# Mutating a minibinder against a pyridoxamine 5'-phosphate oxidase family protein

The target is a pyridoxamine 5'-phosphate oxidase family protein, or possibly one domain of it, from an unclassified Allomuricauda.

Target sequence: MNTLNYNENPEGLLKIKRLVEKEKTVMVASNLGKIPFAVCPMVLQQIDKQGDLWFFVSRTSGLFEDIERDNRVQILYNDQEELNYLSLFGNATHIVDTQKRKALWKPSLNNWFDGVEDSDIVLINVRIVNAFFWDANDNNYASTPKQNKSDASNNDDLGTEKGFIKL

Starting binder: SEKEEIVDLMKKIAEKLGGDLTAGKAMTAMRQIVYDYDKKVEAGEDDDEDAEEEREAARIALEAVDNDDLFDEAYREYKRLQQ

The predicted pose of the binder on its target:
Amino acid sequence: MNTLNYNENPEGLLKIKRLVEKEKTVMVASNLGKIPFAVCPMVLQQIDKQGDLWFFVSRTSGLFEDIERDNRVQILYNDQEELNYLSLFGNATHIVDTQKRKALWKPSLNNWFDGVEDSDIVLINVRIVNAFFWDANDNNYASTPKQNKSDASNNDDLGTEKGFIKL
Amino acid sequence: SEKEEIVDLMKKIAEKLGGDLTAGKAMTAMRQIVYDYDKKVEAGEDDDEDAEEEREAARIALEAVDNDDLFDEAYREYKRLQQ
Repeated sequence: MNTLNYNENPEGLLKIKRLVEKEKTVMVASNLGKIPFAVCPMVLQQIDKQGDLWFFVSRTSGLFEDIERDNRVQILYNDQEELNYLSLFGNATHIVDTQKRKALWKPSLNNWFDGVEDSDIVLINVRIVNAFFWDANDNNYASTPKQNKSDASNNDDLGTEKGFIKL
Repeated sequence: SEKEEIVDLMKKIAEKLGGDLTAGKAMTAMRQIVYDYDKKVEAGEDDDEDAEEEREAARIALEAVDNDDLFDEAYREYKRLQQ
């Protein structure tokens, strides 16, 4: 098994930050204790220096209702152009911070809200617990064991790196 | 004990919110406590010892949620004491 492991390693956070682009739409799964669980698209506003993810949601949304009952979320990140993928598990909570809300606000959000003072705006913080990644562009061939993998290209320089991150 | 401190924090949060506390509301309130305290420290403001202890209890509880039983045990004890 050539799965990398960043368990409690500072390089794990750096890996997440390198793969994740702000303002990207991600899929957020909530109500994870139920089958089927809920999923909705969300625009990532920020990944901060602690590795937390920040989102805006409506107070009237199903996602807001779900996290009020069960804070666990799974976030699915997909970049088809870079062939980068992440599955991030974390805990979502709403945070009251007028200054942060205004700092993250962008005019494009007027498509969903009535300005930055809209009473339906909720700022969501997601503290990441663990993640699994697939990264086609970070070929660490010098440190990656070359065993048991049948790569159609047979080129370790172009192989997909994958691994687990525990924060 | 860390469990006793978390139970005491849950009681304080429930009193402040004016009602019975669900686990999700407890986690949200604890996240807010840590967030507000850390912002004050980042801004160079000192806070009193009680606020620091409250922040630490909240941090320990939040870290335990997905790593061990401490949060769940504290929440069950909190609910038992509400009976």

All structures and outcomes here were predicted rather than measured, and real binding may differ.

## Asp38Glu

Predicted binding by the Asp38Glu variant surpassed that of the starting design. Neither side chain, on the binder's second helix, held a lasting contact with the target, so any benefit was probably indirect. Elsewhere, binder Gly24 gained a backbone hydrogen bond to target Arg69, and binder Asp66 a salt bridge to target Arg127. Binder Asp68 replaced Asp66 in bonding to target Asn91, while binder Met27 lost touch with that residue. This mutant became the running best.

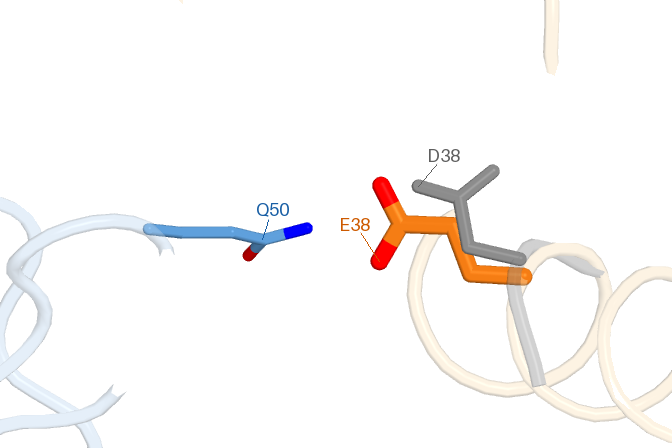
Asp38Glu near target Gln50, with the old side chain in gray, the new one in orange and target residues in blue. Here and below, any dashes link polar atoms that lie close in one sampled model; the text goes by what most predictions agree on, which may be fewer bonds.

## Thr28Ser

With Thr28Ser introduced, the binder's predicted affinity rose. Serine, also on the second helix, kept threonine's contacts with target strand residues Thr93 and His94 and added a hydrogen bond to the His94 backbone. Shedding a methyl group may have let the hydroxyl settle into place. Binder Gly24 switched its backbone bond from target Arg69 to Glu68, and binder Gln32 reached target Ile95. The mutation was carried forward.

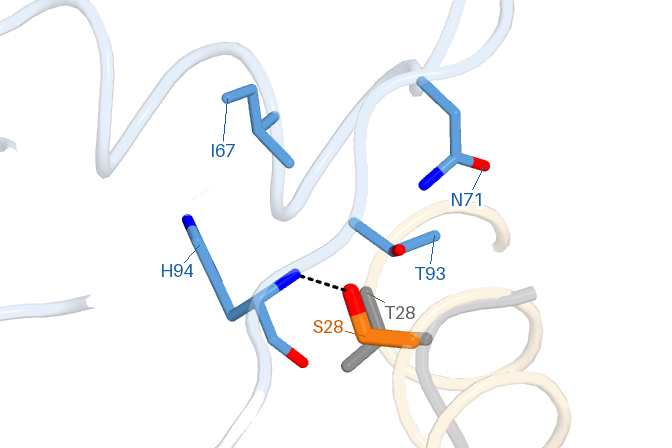
Thr28Ser with target Ile67, Asn71, Thr93 and His94.

## Lys25Phe + Tyr35Ile

The predicted affinity conferred by Lys25Phe + Tyr35Ile fell far short of the running best, and the binder could not be placed reliably. Binder Lys25 had rested against target Glu68, their backbones hydrogen-bonded. Binder Tyr35 had covered target Trp54, Ile95 and Asp97 and hydrogen-bonded to Asp97, which isoleucine's side chain cannot do. Either mutation could have been responsible.

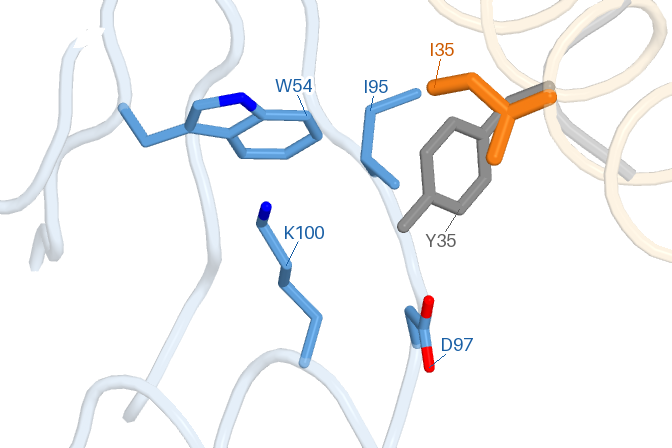
Tyr35Ile, overlaid on the earlier design's position, with target Trp54, Ile95, Asp97 and Lys100.

## Ser28Val

As for Ser28Val, the binder ended up binding far worse in the prediction. Valine still touched target Thr93 and His94 but had no hydroxyl for the His94 backbone. Binder Met27 and Arg31 also lost packing, and binder Lys39 lost its salt bridge to target Asp97. With serine ahead of both threonine and valine, the site seemed to prefer a small, unbranched hydrogen-bonding residue.

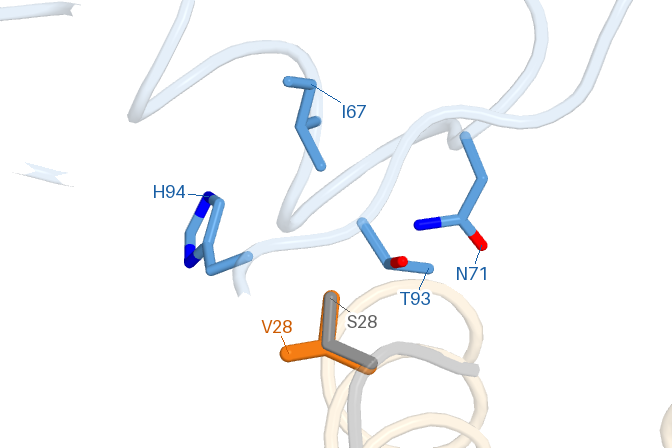
Ser28Val with target Ile67, Asn71, Thr93 and His94.

## Tyr35Ser + Glu38Val

Given Tyr35Ser + Glu38Val, the binder was expected to bind far worse, and no dependable complex emerged. Binder Glu38 had only grazed target Gln50, whereas serine at 35 gave up the ring that lay across target Trp54 and Ile95. That made the tyrosine the likelier loss, though position 38 had already mattered without a firm contact.

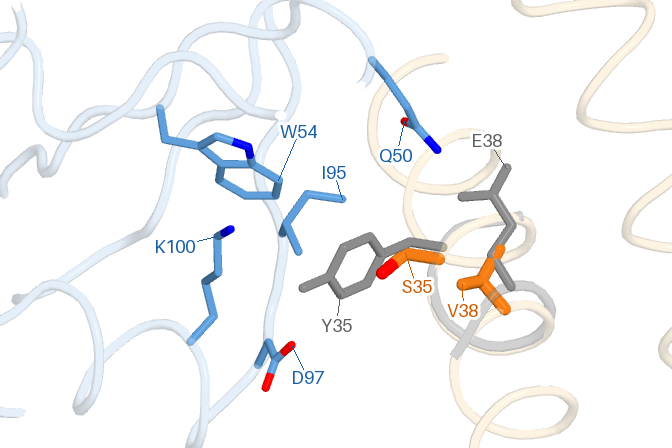
Tyr35Ser + Glu38Val, overlaid on the earlier design's position, with target Gln50, Trp54, Ile95, Asp97 and Lys100.

## Gln32Leu

Modelled binding by the Gln32Leu variant trailed the running best by a wide margin, with the binder's position left uncertain. Binder Gln32 had lain against target loop residues Ile95 and Val96 and hydrogen-bonded to the Val96 backbone. Leucine might look suited to such greasy neighbors, but its side chain cannot satisfy a backbone polar group.

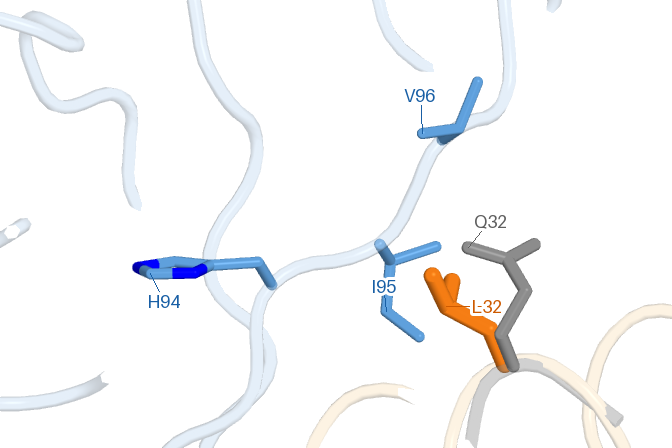
Gln32Leu, overlaid on the earlier design's position, with target His94, Ile95 and Val96.

## Lys25Phe + Arg31Val

With Lys25Phe + Arg31Val introduced, predicted affinity fell steeply and no trustworthy arrangement was found. Binder Arg31 had stretched over target Thr93 and Ile95 and formed a salt bridge with target Asp52, despite the like charge of target Arg127 nearby. Valine has neither that reach nor that charge, but its effect could not be separated from losing the lysine beside target Glu68.

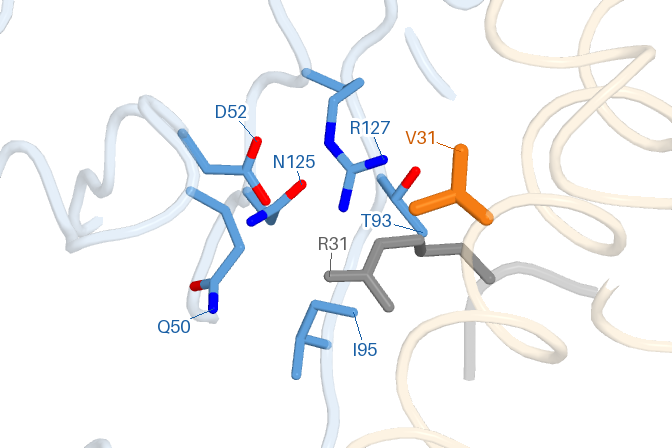
Arg31Val with target Gln50, Asp52, Thr93, Ile95, Asn125 and Arg127.

## Arg31Met

The computed affinity conferred by Arg31Met was far below that of the running best. Methionine is long and flexible, yet it kept none of arginine's contacts. Binder Lys25 also lost its backbone bond to target Glu68, and binder Asp66 its salt bridge to target Arg127. Removing the repulsion with Arg127 apparently did not repay what arginine had supplied.

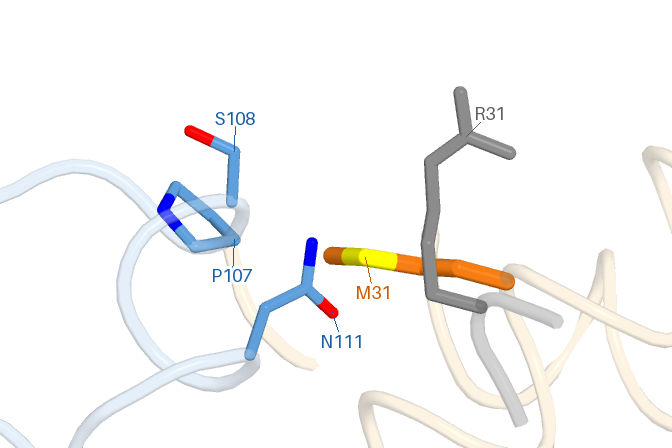
Arg31Met, with the old binder overlaid on the new position, near target Pro107, Ser108 and Asn111.

## Arg31Tyr

As for Arg31Tyr, the binder came out with far weaker predicted binding. The ring leaned against target Thr93 and Arg127, but the Asp52 salt bridge and Ile95 contact disappeared, as did binder Gly24's bond to target Glu68. Aromatic packing seemed a poor substitute for a long, charged side chain.

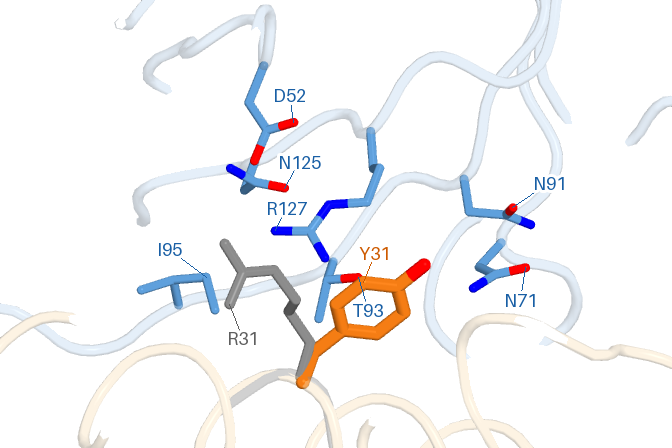
Arg31Tyr with target Asp52, Asn71, Asn91, Thr93, Ile95, Asn125 and Arg127.

## Lys25Tyr

Given Lys25Tyr, the binder was predicted to bind worse. The backbone bond to target Glu68 survived, but the side chain left Glu68 for target His94. A positive lysine may simply suit that acidic neighbor better than a ring does.

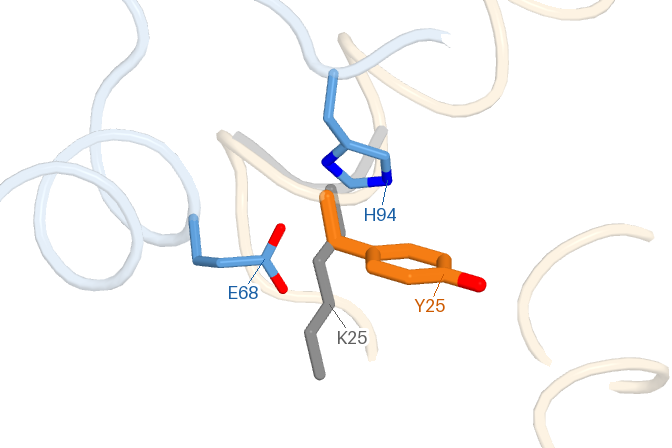
Lys25Tyr with target Glu68 and His94.

## Arg31Ile

Predicted binding by the Arg31Ile variant lagged far behind the running best, and the binder found no convincing placement. Isoleucine could in principle pack against target Ile95, but it is short and cannot pair with target Asp52. Like methionine and tyrosine, it suggested that hydrophobic bulk was not enough here.

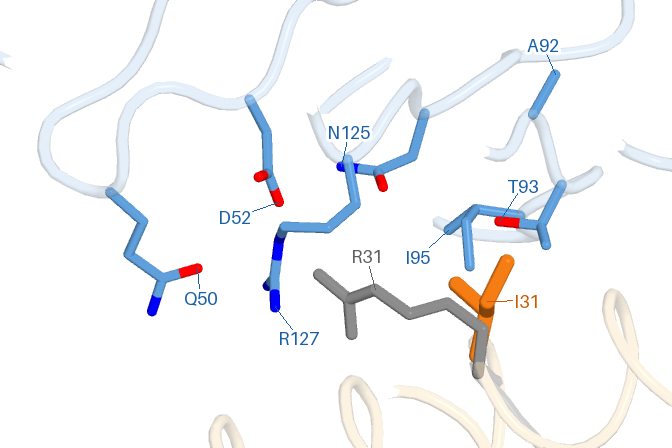
Arg31Ile, overlaid on the earlier design's position, with target Gln50, Asp52, Ala92, Thr93, Ile95, Asn125 and Arg127.

## Gln32Glu

With Gln32Glu introduced, modelled affinity dropped sharply and the complex became uncertain. Glutamate has nearly glutamine's shape but swaps a hydrogen-bond donor for a negative charge. Together with the leucine result, this suggested that the target's Val96 backbone needed the donor.

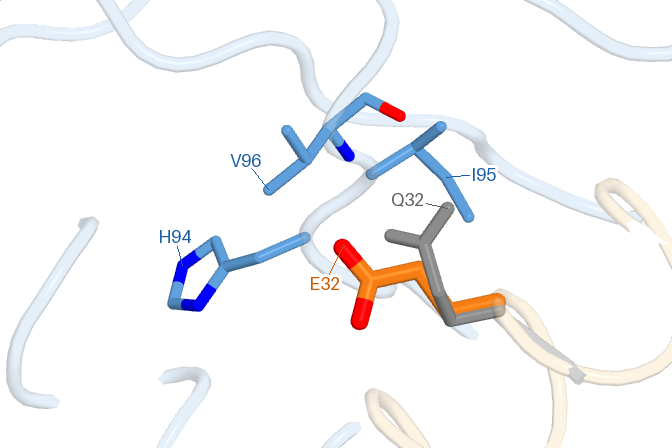
Gln32Glu, overlaid on the earlier design's position, with target His94, Ile95 and Val96.

## Gly24Phe + Arg31Tyr

The expected affinity conferred by Gly24Phe + Arg31Tyr trailed the running best badly, with no reliable binding position. Binder Gly24 had been bonded backbone to backbone with target Glu68, where a ring might crowd the approach. However, Arg31Tyr had been very costly alone, so this mutant said little about phenylalanine.

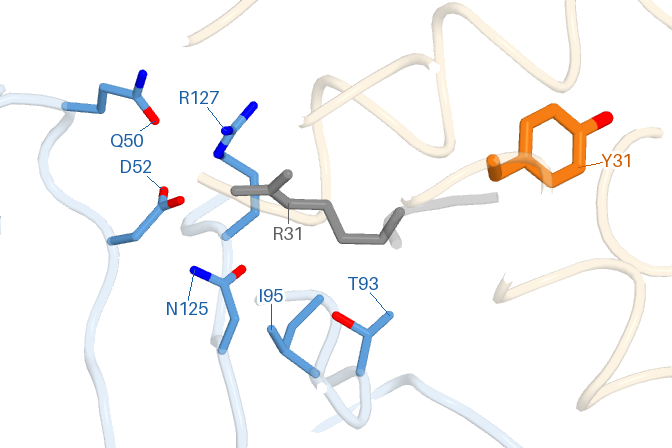
Arg31Tyr, overlaid on the earlier design's position, with target Gln50, Asp52, Thr93, Ile95, Asn125 and Arg127.

## Asp66Glu

As for Asp66Glu, the binder was predicted to bind about as well as before. The longer acid, on the binder's third helix, gave up the salt bridge to target Arg127 and found no stable replacement, so that bridge appeared dispensable. The running best kept aspartate.

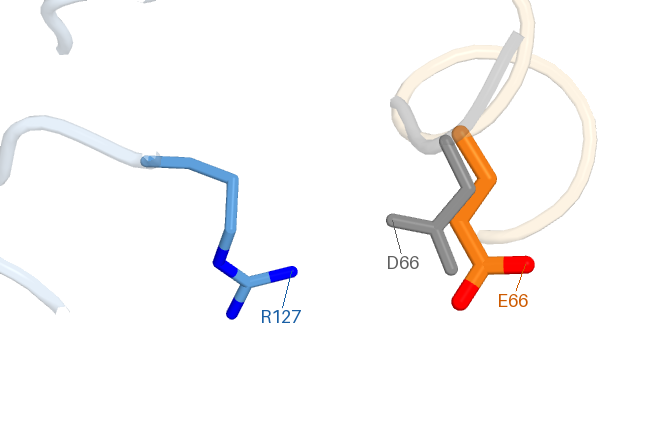
Asp66Glu with target Arg127.

## Gly24Tyr + Lys25Pro

Given Gly24Tyr + Lys25Pro, the binder was expected to bind worse. Tyrosine touched target Ile67, Glu68, Thr93 and His94 and hydrogen-bonded to His94, while binder Ser28 and Glu38 gained polar contacts. But proline, which lacks a backbone NH, made no lasting contact. Binder positions 22, 24 and 25 all lost their bonds to the target's Glu68 backbone, and binder Met27 left target Asn71 and Thr93. The new contacts apparently did not make up for these losses.

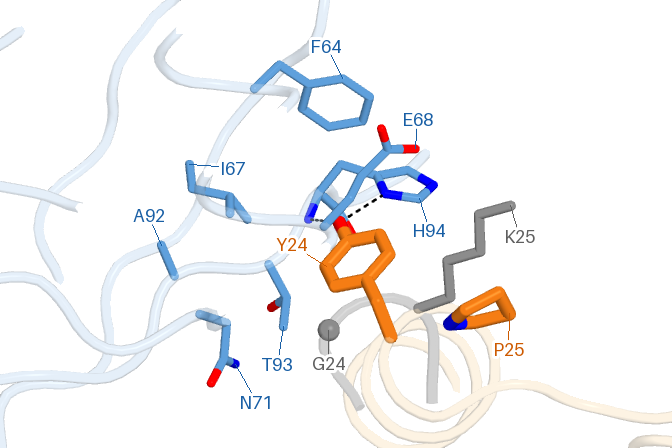
Gly24Tyr + Lys25Pro with target Phe64, Ile67, Glu68, Asn71, Ala92, Thr93 and His94.

## Met27Phe + Asp68Asn

Predicted binding by the Met27Phe + Asp68Asn variant surpassed that of the running best. Phenylalanine kept methionine's contacts with target Asn71 and Thr93 and extended to Asn91, perhaps because a flat ring covers that surface well. Asparagine, on the binder's fourth helix, preserved aspartate's hydrogen bond to target Asn91 without the charge. Binder Gly24 regained its bond to target Arg69, while binder Asp66 lost its salt bridge. Neither mutation was tested alone, and both were carried forward.

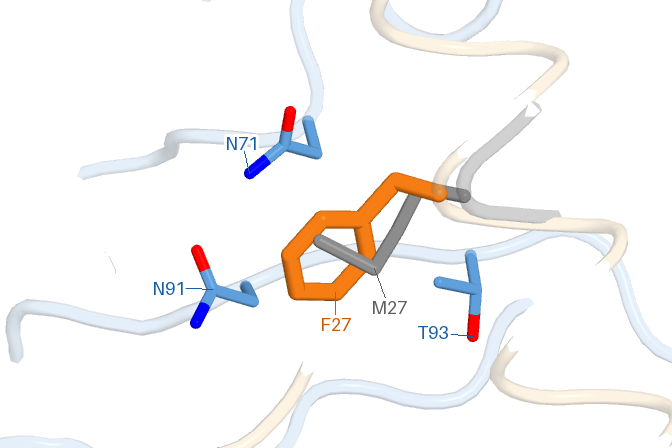
Met27Phe with target Asn71, Asn91 and Thr93.

## Ala23Pro + Glu38Gln

With Ala23Pro + Glu38Gln introduced, predicted affinity held steady. Proline, at the start of the binder's second helix, only brushed target Glu68, Arg69 and Asn71, as alanine had. Position 38 traded a faint contact with target Gln50 for equally faint ones with Thr3 and Leu4. Binder Gly24 lost its bond to target Arg69 at no evident cost. The pair was not kept.

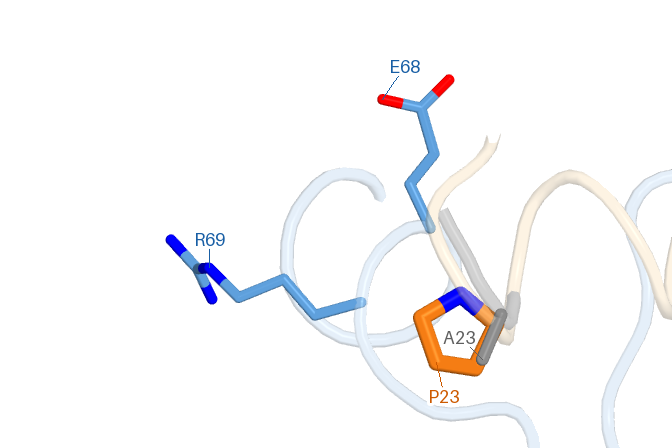
Ala23Pro with target Glu68 and Arg69.

## What this target wants from a binder

The best design combined Met27Phe + Thr28Ser + Asp38Glu + Asp68Asn. It had a confidently modelled interface and was predicted to bind far better than the starting design.

Final binder: SEKEEIVDLMKKIAEKLGGDLTAGKAFSAMRQIVYDYEKKVEAGEDDDEDAEEEREAARIALEAVDNNDLFDEAYREYKRLQQ

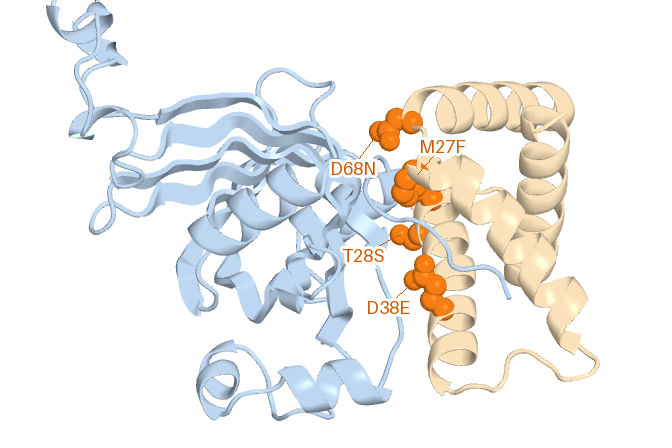
The final complex, with the target in pale blue, the binder in pale orange and side chains that differ from the start as orange spheres.

The predictions favor a binder whose second helix lies along target residues 91 to 97 and hydrogen-bonds to exposed backbone. That means a small hydroxyl at binder position 28 for target His94 and a glutamine amide at 32 for target Val96. At the helix's start, binder Thr22, Gly24 and Lys25 hold the backbone of target Glu68, and lysine is preferred to tyrosine at 25.

Binder position 31 favors arginine over every replacement tried. Its salt bridge to target Asp52 was absent from the final model, so its reach across target Thr93 and Ile95 may matter as much as its charge. Tyrosine at binder position 35 suits target Trp54, Ile95 and Asp97, although it was never changed alone. Phenylalanine at 27 and asparagine at 68 are favored as a pair around target Asn91, and glutamate beats aspartate at 38 for reasons the contacts leave unclear.

Above all, the predictions argue against hydrophobic replacements at binder positions 28, 31 and 32, an acid at 32, and changes that sacrifice the backbone bonds to target Glu68.